# Mutating a minibinder against a bacterial HicA toxin

The surface covered by the binder lay across the strands of a HicA family toxin, two nearby loops and a neighboring helix. It offered arginines and small polar side chains on the strands and loops, and a partly hydrophobic patch on the helix. The target belongs to a bacterial type II toxin-antitoxin system.

Target sequence: MRMPRDISGSELTKLLNKFGYVSIRQTGSHIRLTTQQNGEHSITIPYHNPLRVGTLSAILADVANHLGFTKDELMRKLFEE

Starting binder, 85 residues: DFSDEEWDRIYDESEEYMEEKMEERFEEYVEKYPEYDREDLYEEMWGLIQVGVVYNEEALAELGKGEITWEELEARGFAYADENI

In silico complex, binder last:
């Protein structure tokens, strides 16, 4: 599956709620999310529209590693409804 | 410990610092990964540096307390990129 090029930080935040990621801090330029699913894990997402592909890729790899998915599996779960 | 505004400031400062170091060291990594398209390499490394240190609140808290230096933050960022690229 190819990395989407039109996903904003705001849209990614909403999609990650599916895996228990909820906002614990919101600033003018960044949002901090934390999940308790498969243990506690926290990430920060910039409010960019769209996210740069490398930034999105690295965030998804980190999330996938925490949840026990490959990055491709996570992308399918987030972007294929 | 940090307020929302302090977090925004240190995110911005770490990003500026690491972007400068990325620009300084990037040619070294072009040589290290010659099979990578140059633009793709920059994008992938920068994303990893952002996750590894620029948005790493544990590392940034250590930096703010004086427990690590900017040079140590830099070393962690590039090590994370090397480990994950």

At the start, binder helix 1 placed W7 against target R25, D8 against the target's T27–S29 loop, and Y11 against target H30 and T44. Binder helix 2 reached from target R52 across the target helix to the strands, and E57 of binder helix 3 paired with target R25 and R32.

All structures and binding outcomes here came from computational prediction, not from measurement. Each round mutated the best design so far, called the parent, and was compared with it. Mutations always refer to the binder.

Round 1. D12S+V51Y was predicted to be strongly deleterious, and the starting design remained the parent. Binder position 12, in helix 1, made no lasting contact as either residue. In helix 2, binder V51 had rested on target A58, I59 and D62. Tyrosine kept those neighbors and added a hydrogen bond to D62. Elsewhere, binder W46 came against target R52, while binder E43 lost its hydrogen bond to the target G54 backbone. The larger ring may have shifted helix 2, although the two mutations were not tested apart.

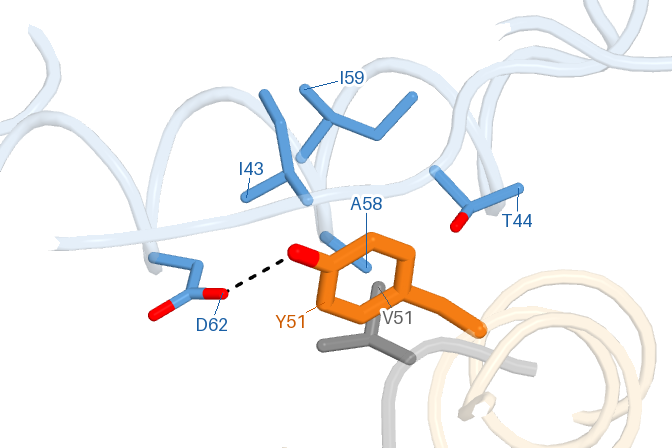
V51Y beside target I43, T44, A58, I59 and D62, with the old side chain in gray, the new one in orange and target residues in blue. Dashes in these pictures mark polar contacts in a single prediction; the text goes by what most predictions agree on, which may be fewer bonds.

Round 2. E57R made the modelled interaction much weaker and was discarded. The glutamate in binder helix 3 had formed salt bridges with target R25 and R32 and lain against R32. With arginine there, the binder could not be placed reliably on the target. Repulsion was a likely cause, since a positive side chain had replaced a negative one facing positively charged neighbors.

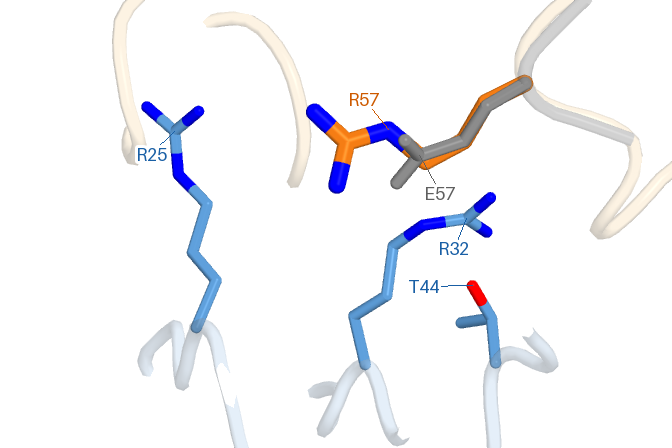
E57R with target R25, R32 and T44.

Round 3. D12E+E43D was favored by the calculation and became the parent. Binder position 12 again showed no stable contact in this comparison. D43, in binder helix 2, kept the glutamate's salt bridge to target R52 and its hydrogen bond to the target G54 backbone. A shorter acid may hold the same partners with less loss of flexibility, but the contacts did not explain the gain or assign it to either mutation.

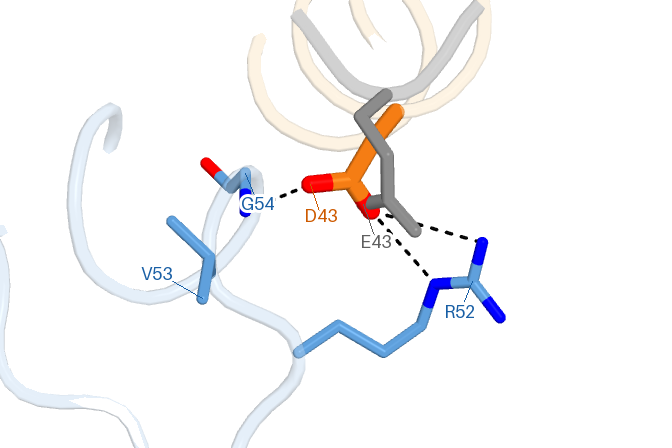
E43D with target R52, V53 and G54.

Round 4. The predicted effect of D43Q was negative, so aspartate stayed. Glutamine only grazed target R52 and G54, giving up both the salt bridge and the backbone hydrogen bond. Binder D4 also lost contact with target R25. An amide can form hydrogen bonds but carries no charge, which suggested that this parent benefited from an acid near target R52.

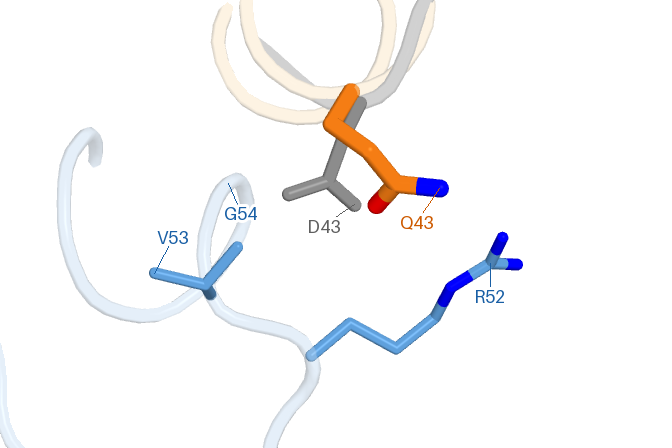
D43Q beside target R52, V53 and G54.

Round 5. Q50Y+Y55F gave a better predicted binder, and both helix 2 mutations were carried forward. Binder Q50 had hydrogen-bonded to target T55, whereas Y50 lay against target H30, P46 and T55 and bonded to the T44 backbone. Binder Y55 had covered target H30, T44 and P46. F55 instead met target I43, T44, I59 and D62, keeping its backbone hydrogen bond to target R32. Binder D8 engaged its target loop more fully, although binder Y11 lost a hydrogen bond to target T44 and binder L48 left target A58. Without its hydroxyl, the ring at 55 apparently settled into a more hydrophobic site while Y50 filled the vacated space. This round alone could not divide the credit.

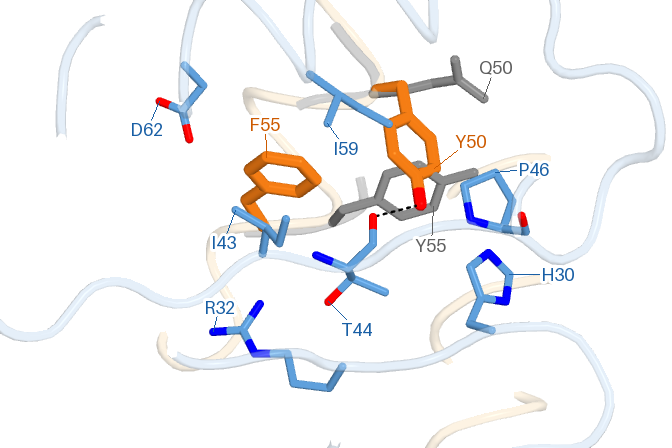
Q50Y and Y55F among target H30, R32, I43, T44, P46, I59 and D62.

Round 6. D8E was predicted to be neutral, and the parent kept D8. In binder helix 1, either acid hydrogen-bonded to target T27 and S29 and to the S29 backbone. Glutamate lost the bond to the target G28 backbone but added packing against S29, while binder E12 lost the contact it had by then made with that serine. The loop seemed able to accept a carboxylate at either length.

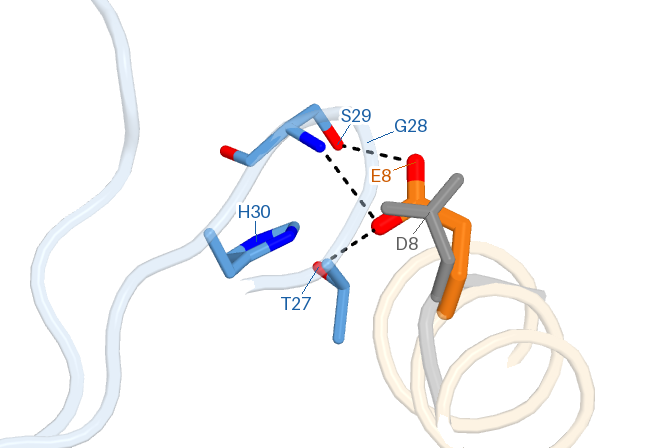
D8E with target T27, G28, S29 and H30.

Round 7. With D8T+D43Y, the modelled interaction became far weaker, and neither mutation was kept. Binder T8 merely brushed target T27, G28 and S29, where aspartate had made a network of hydrogen bonds. Binder Y43 made only a glancing contact with target G54 and had no salt bridge to R52. Removing a carboxylate at each end of the interface was plausibly costly, but the share of each was unknown.

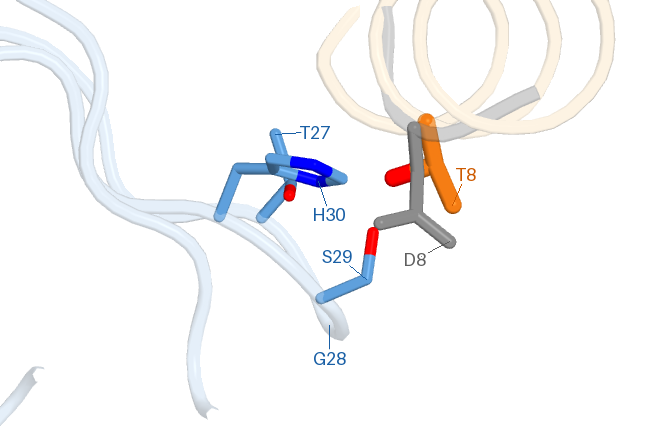
D8T beside target T27, G28, S29 and H30.

Round 8. F55I+E57Y was strongly disfavored by the calculation, leaving the parent unchanged. Binder I55 touched only target T44, having lost I43, I59, D62 and the backbone hydrogen bond to R32. Binder Y57 still leaned on target R32 but could not form the glutamate's salt bridges. Binder F2 and D4 picked up target R25, while binder Y11 lost its hydrogen bond to it. Reduced hydrophobic contact, lost charge pairing or both could have accounted for the result.

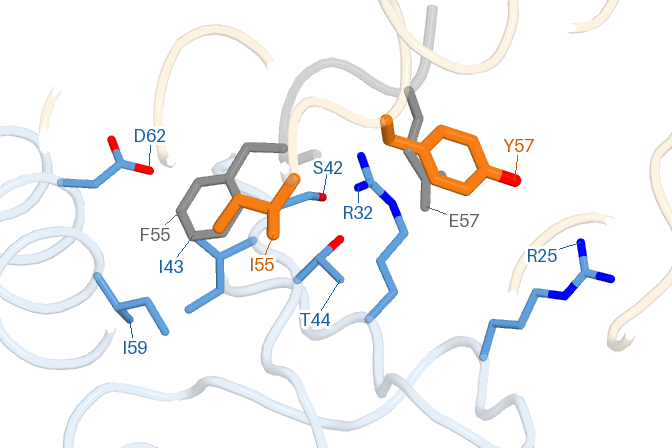
F55I and E57Y with target R25, R32, S42, I43, T44, I59 and D62.

Round 9. W46Q was predicted to be beneficial and gave the new parent. The tryptophan in binder helix 2 had scarcely reached target R52 and T55. Glutamine lay against R52 and hydrogen-bonded to T55, so a smaller polar side chain appeared to suit this edge of the site. The surroundings also rearranged. Binder E19 took over the salt bridge to target R52 from binder D43, which lost its bond to the target G54 backbone and rested on V53. Binder Y50 gained contact with target I59.

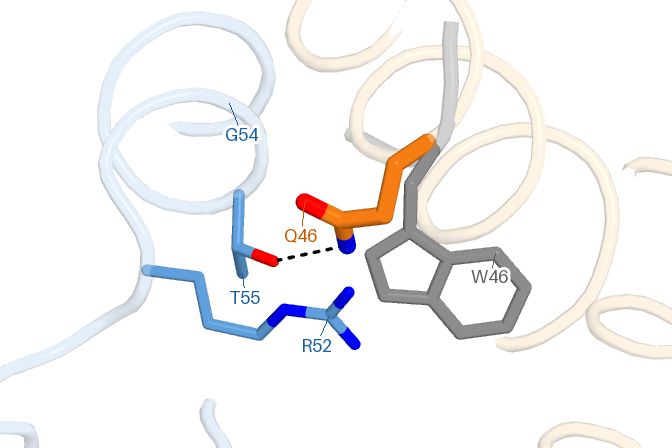
W46Q with target R52, G54 and T55.

Round 10. F55Y produced a much poorer predicted binder and was not retained. The restored tyrosine returned to target H30, T44 and P46, abandoning I43, I59 and D62 along with the backbone hydrogen bond to R32. Binder helix 1 also lost packing along the target's T27–S29 loop, although binder Q46 gained a hydrogen bond to target R52. This single mutation isolated the value of F55 in the current parent. The added hydroxyl probably fitted poorly in the hydrophobic site and sent the ring toward the area used by binder Y50.

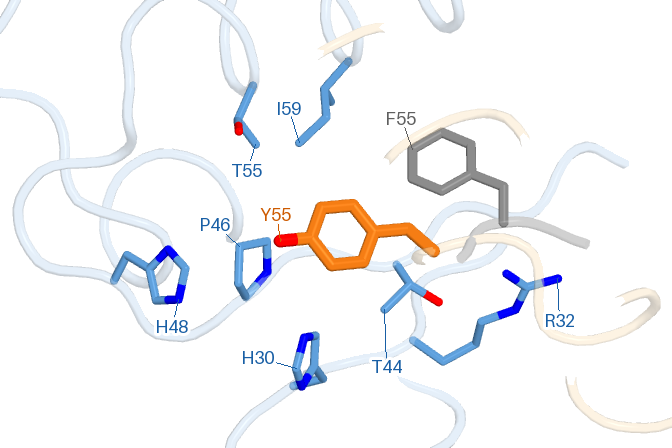
F55Y among target H30, R32, T44, P46, H48, T55 and I59.

Round 11. For Y11M+G47S, the predicted effect was strongly negative, and the parent stood. In helix 1, binder Y11 had hydrogen-bonded to target R25 and spread over T27, H30 and T44. In helix 2, binder G47 had lightly touched target G54, T55 and A58. The variant had no trustworthy docked arrangement, so its contacts could not be read. Methionine lacks the ring and hydroxyl, and serine adds bulk where the helices approach each other. Either could have been responsible.

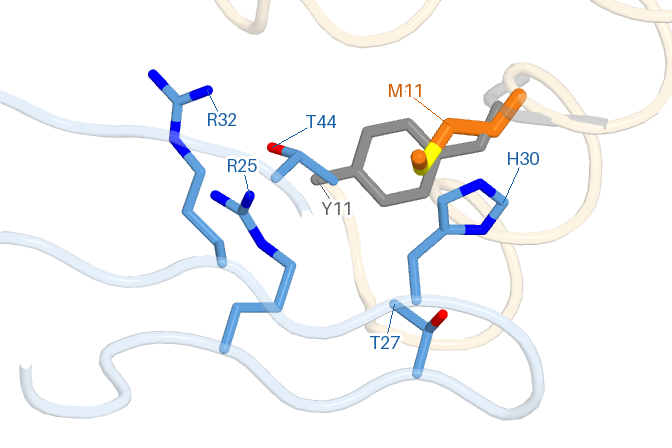
Y11M, with the variant laid onto the parent's pose, beside target R25, T27, H30, R32 and T44.

Round 12. Q46E+E57W weakened the modelled interaction greatly and was set aside. Binder E46 stayed against target R52 and gained a salt bridge to it, but lost the hydrogen bond to target T55. Binder W57 lay on target R32 without the salt bridges to R25 and R32. As in round 8, binder F2 and D4 engaged target R25 and binder Y11 let go of it, this time along with binder W7. The loss of the acid at 57 was a reasonable suspect, though it was not isolated here.

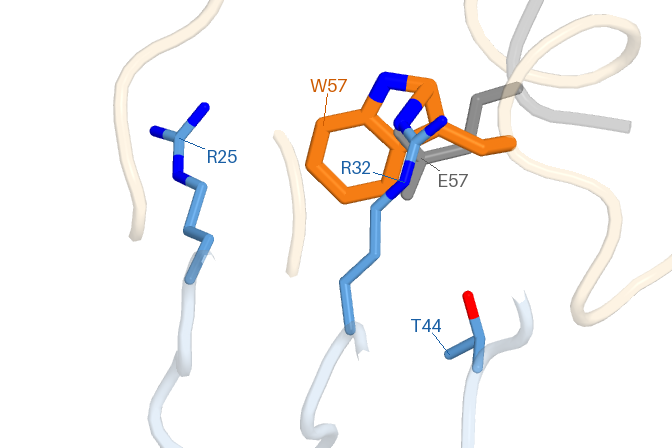
E57W with target R25, R32 and T44.

Round 13. The calculation strongly disfavored E15S+E57D, so both glutamates stayed. In binder helix 1, E15 had hydrogen-bonded to target H30, while serine found no regular partner. Binder D57 preserved the salt bridges to target R25 and R32 and added a hydrogen bond to T44. However, binder Y11 lost target R25 and T27, and binder F55 picked up target H30, P46 and T55. Keeping the charge at 57 was therefore not enough in this pair. The shorter acid may have pulled the binder out of position, or the loss of E15 may have mattered more.

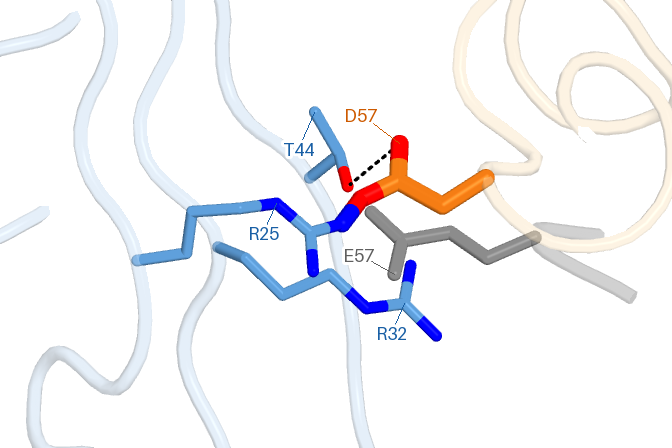
E57D beside target R25, R32 and T44.

Round 14. G47D was predicted to be highly deleterious, and glycine was retained. Binder G47 had sat just within reach of target G54, T55 and A58, and with aspartate no dependable binding geometry emerged. Glycine's light contact probably reflected a close approach between helices, with little room for a side chain, especially a charged one. That reading also fitted the serine variant in round 11.

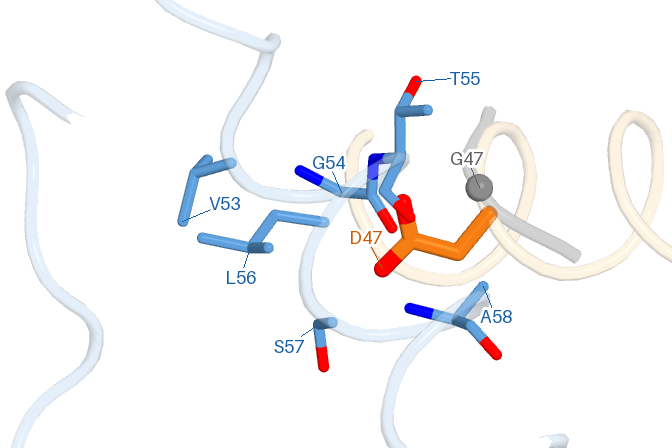
G47D, with the variant laid onto the parent's pose, beside target V53, G54, T55, L56, S57 and A58.

Round 15. E12T+E57Y was a far poorer predicted binder than the parent and was dropped. Binder E12 had rested on target S29, which threonine hardly reached. Binder Y57 lay against target R25, H30 and R32 and hydrogen-bonded to H30, but the salt bridges at this position were gone. Binder D4 paired with target R25, while binder Y11 lost its hold on target R25, T27 and T44. Broader aromatic contact seemed a poor substitute for charge pairing, although E12T may also have contributed.

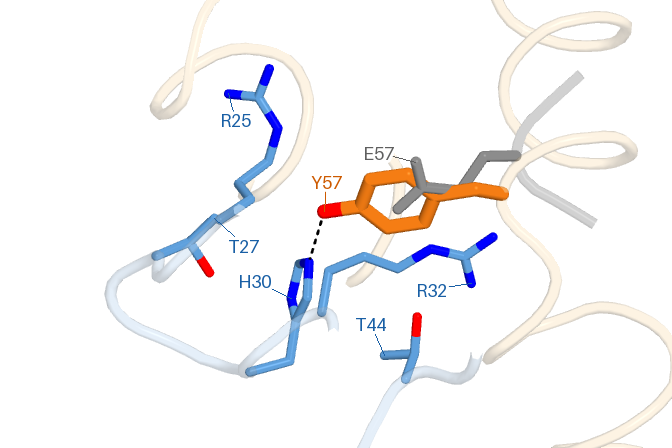
E57Y with target R25, T27, H30, R32 and T44.

Round 16. F55L had a large negative predicted effect, and the parent was kept. Leucine reached target T44, P46 and I59, but lost the phenylalanine's contacts with I43 and D62 and its backbone hydrogen bond to R32. Binder D8 and Y11 also lost packing against target T27, and binder E12 left target S29. Hydrophobicity alone appeared insufficient here, and the flat shape and reach of the phenyl ring probably mattered.

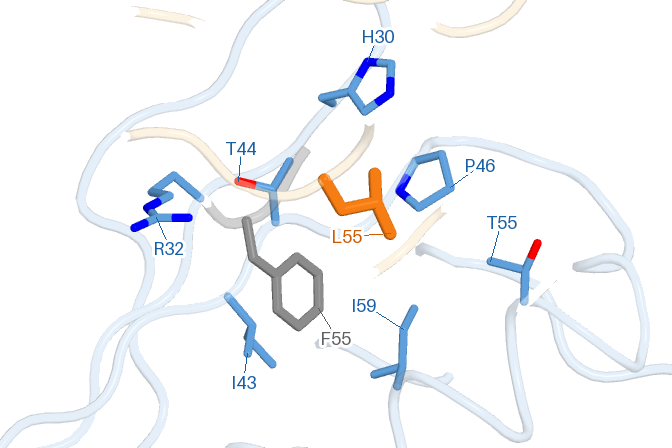
F55L among target H30, R32, I43, T44, P46, T55 and I59.

The best design overall was the parent established in round 9, carrying D12E+E43D+W46Q+Q50Y+Y55F. It was a far better predicted binder than the starting design, and its interface was modelled with confidence.

Final binder: DFSDEEWDRIYEESEEYMEEKMEERFEEYVEKYPEYDREDLYDEMQGLIYVGVVFNEEALAELGKGEITWEELEARGFAYADENI

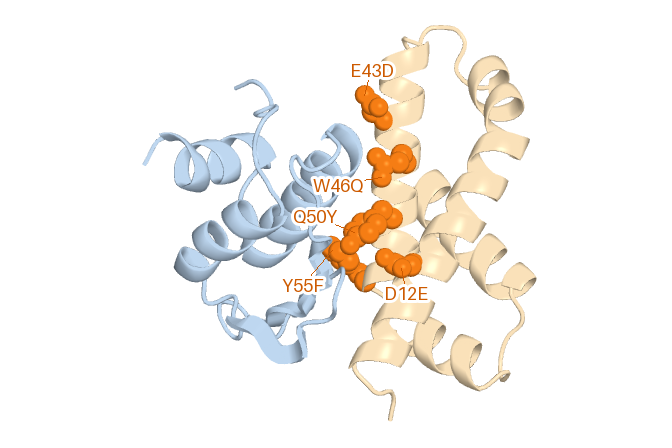
The whole final complex, with the target in pale blue, the binder in pale orange and the side chains that differ from the start as orange spheres.

For this target, the predictions favored a hydrophobic center with polar and acidic residues around it. The center came from binder helix 2: phenylalanine at 55 against target I43, T44, I59 and D62, a compact valine at 51 on the target helix, and tyrosine at 50 bonding to the target T44 backbone. The evidence was firmest for F55, since binder positions 50 and 51 were changed only in pairs. Glycine was favored at binder position 47, and glutamine over tryptophan at 46, beside target R52 and T55.

Around that center, the calculation favored glutamate at binder position 57 for target R25 and R32, and either aspartate or glutamate at binder position 8 for the target's T27–S29 loop. The best design also kept binder Y11 across the strands, binder E15 at target H30, and an acid near target R52, supplied in the end by binder E19. The predictions argued against arginine at binder position 57, tyrosine or leucine at 55, and aspartate at 47. With the weaker evidence of paired mutations, they also argued against aromatic residues at binder positions 43, 51 and 57, isoleucine at 55, and giving up the acid at 8 or the tyrosine at 11.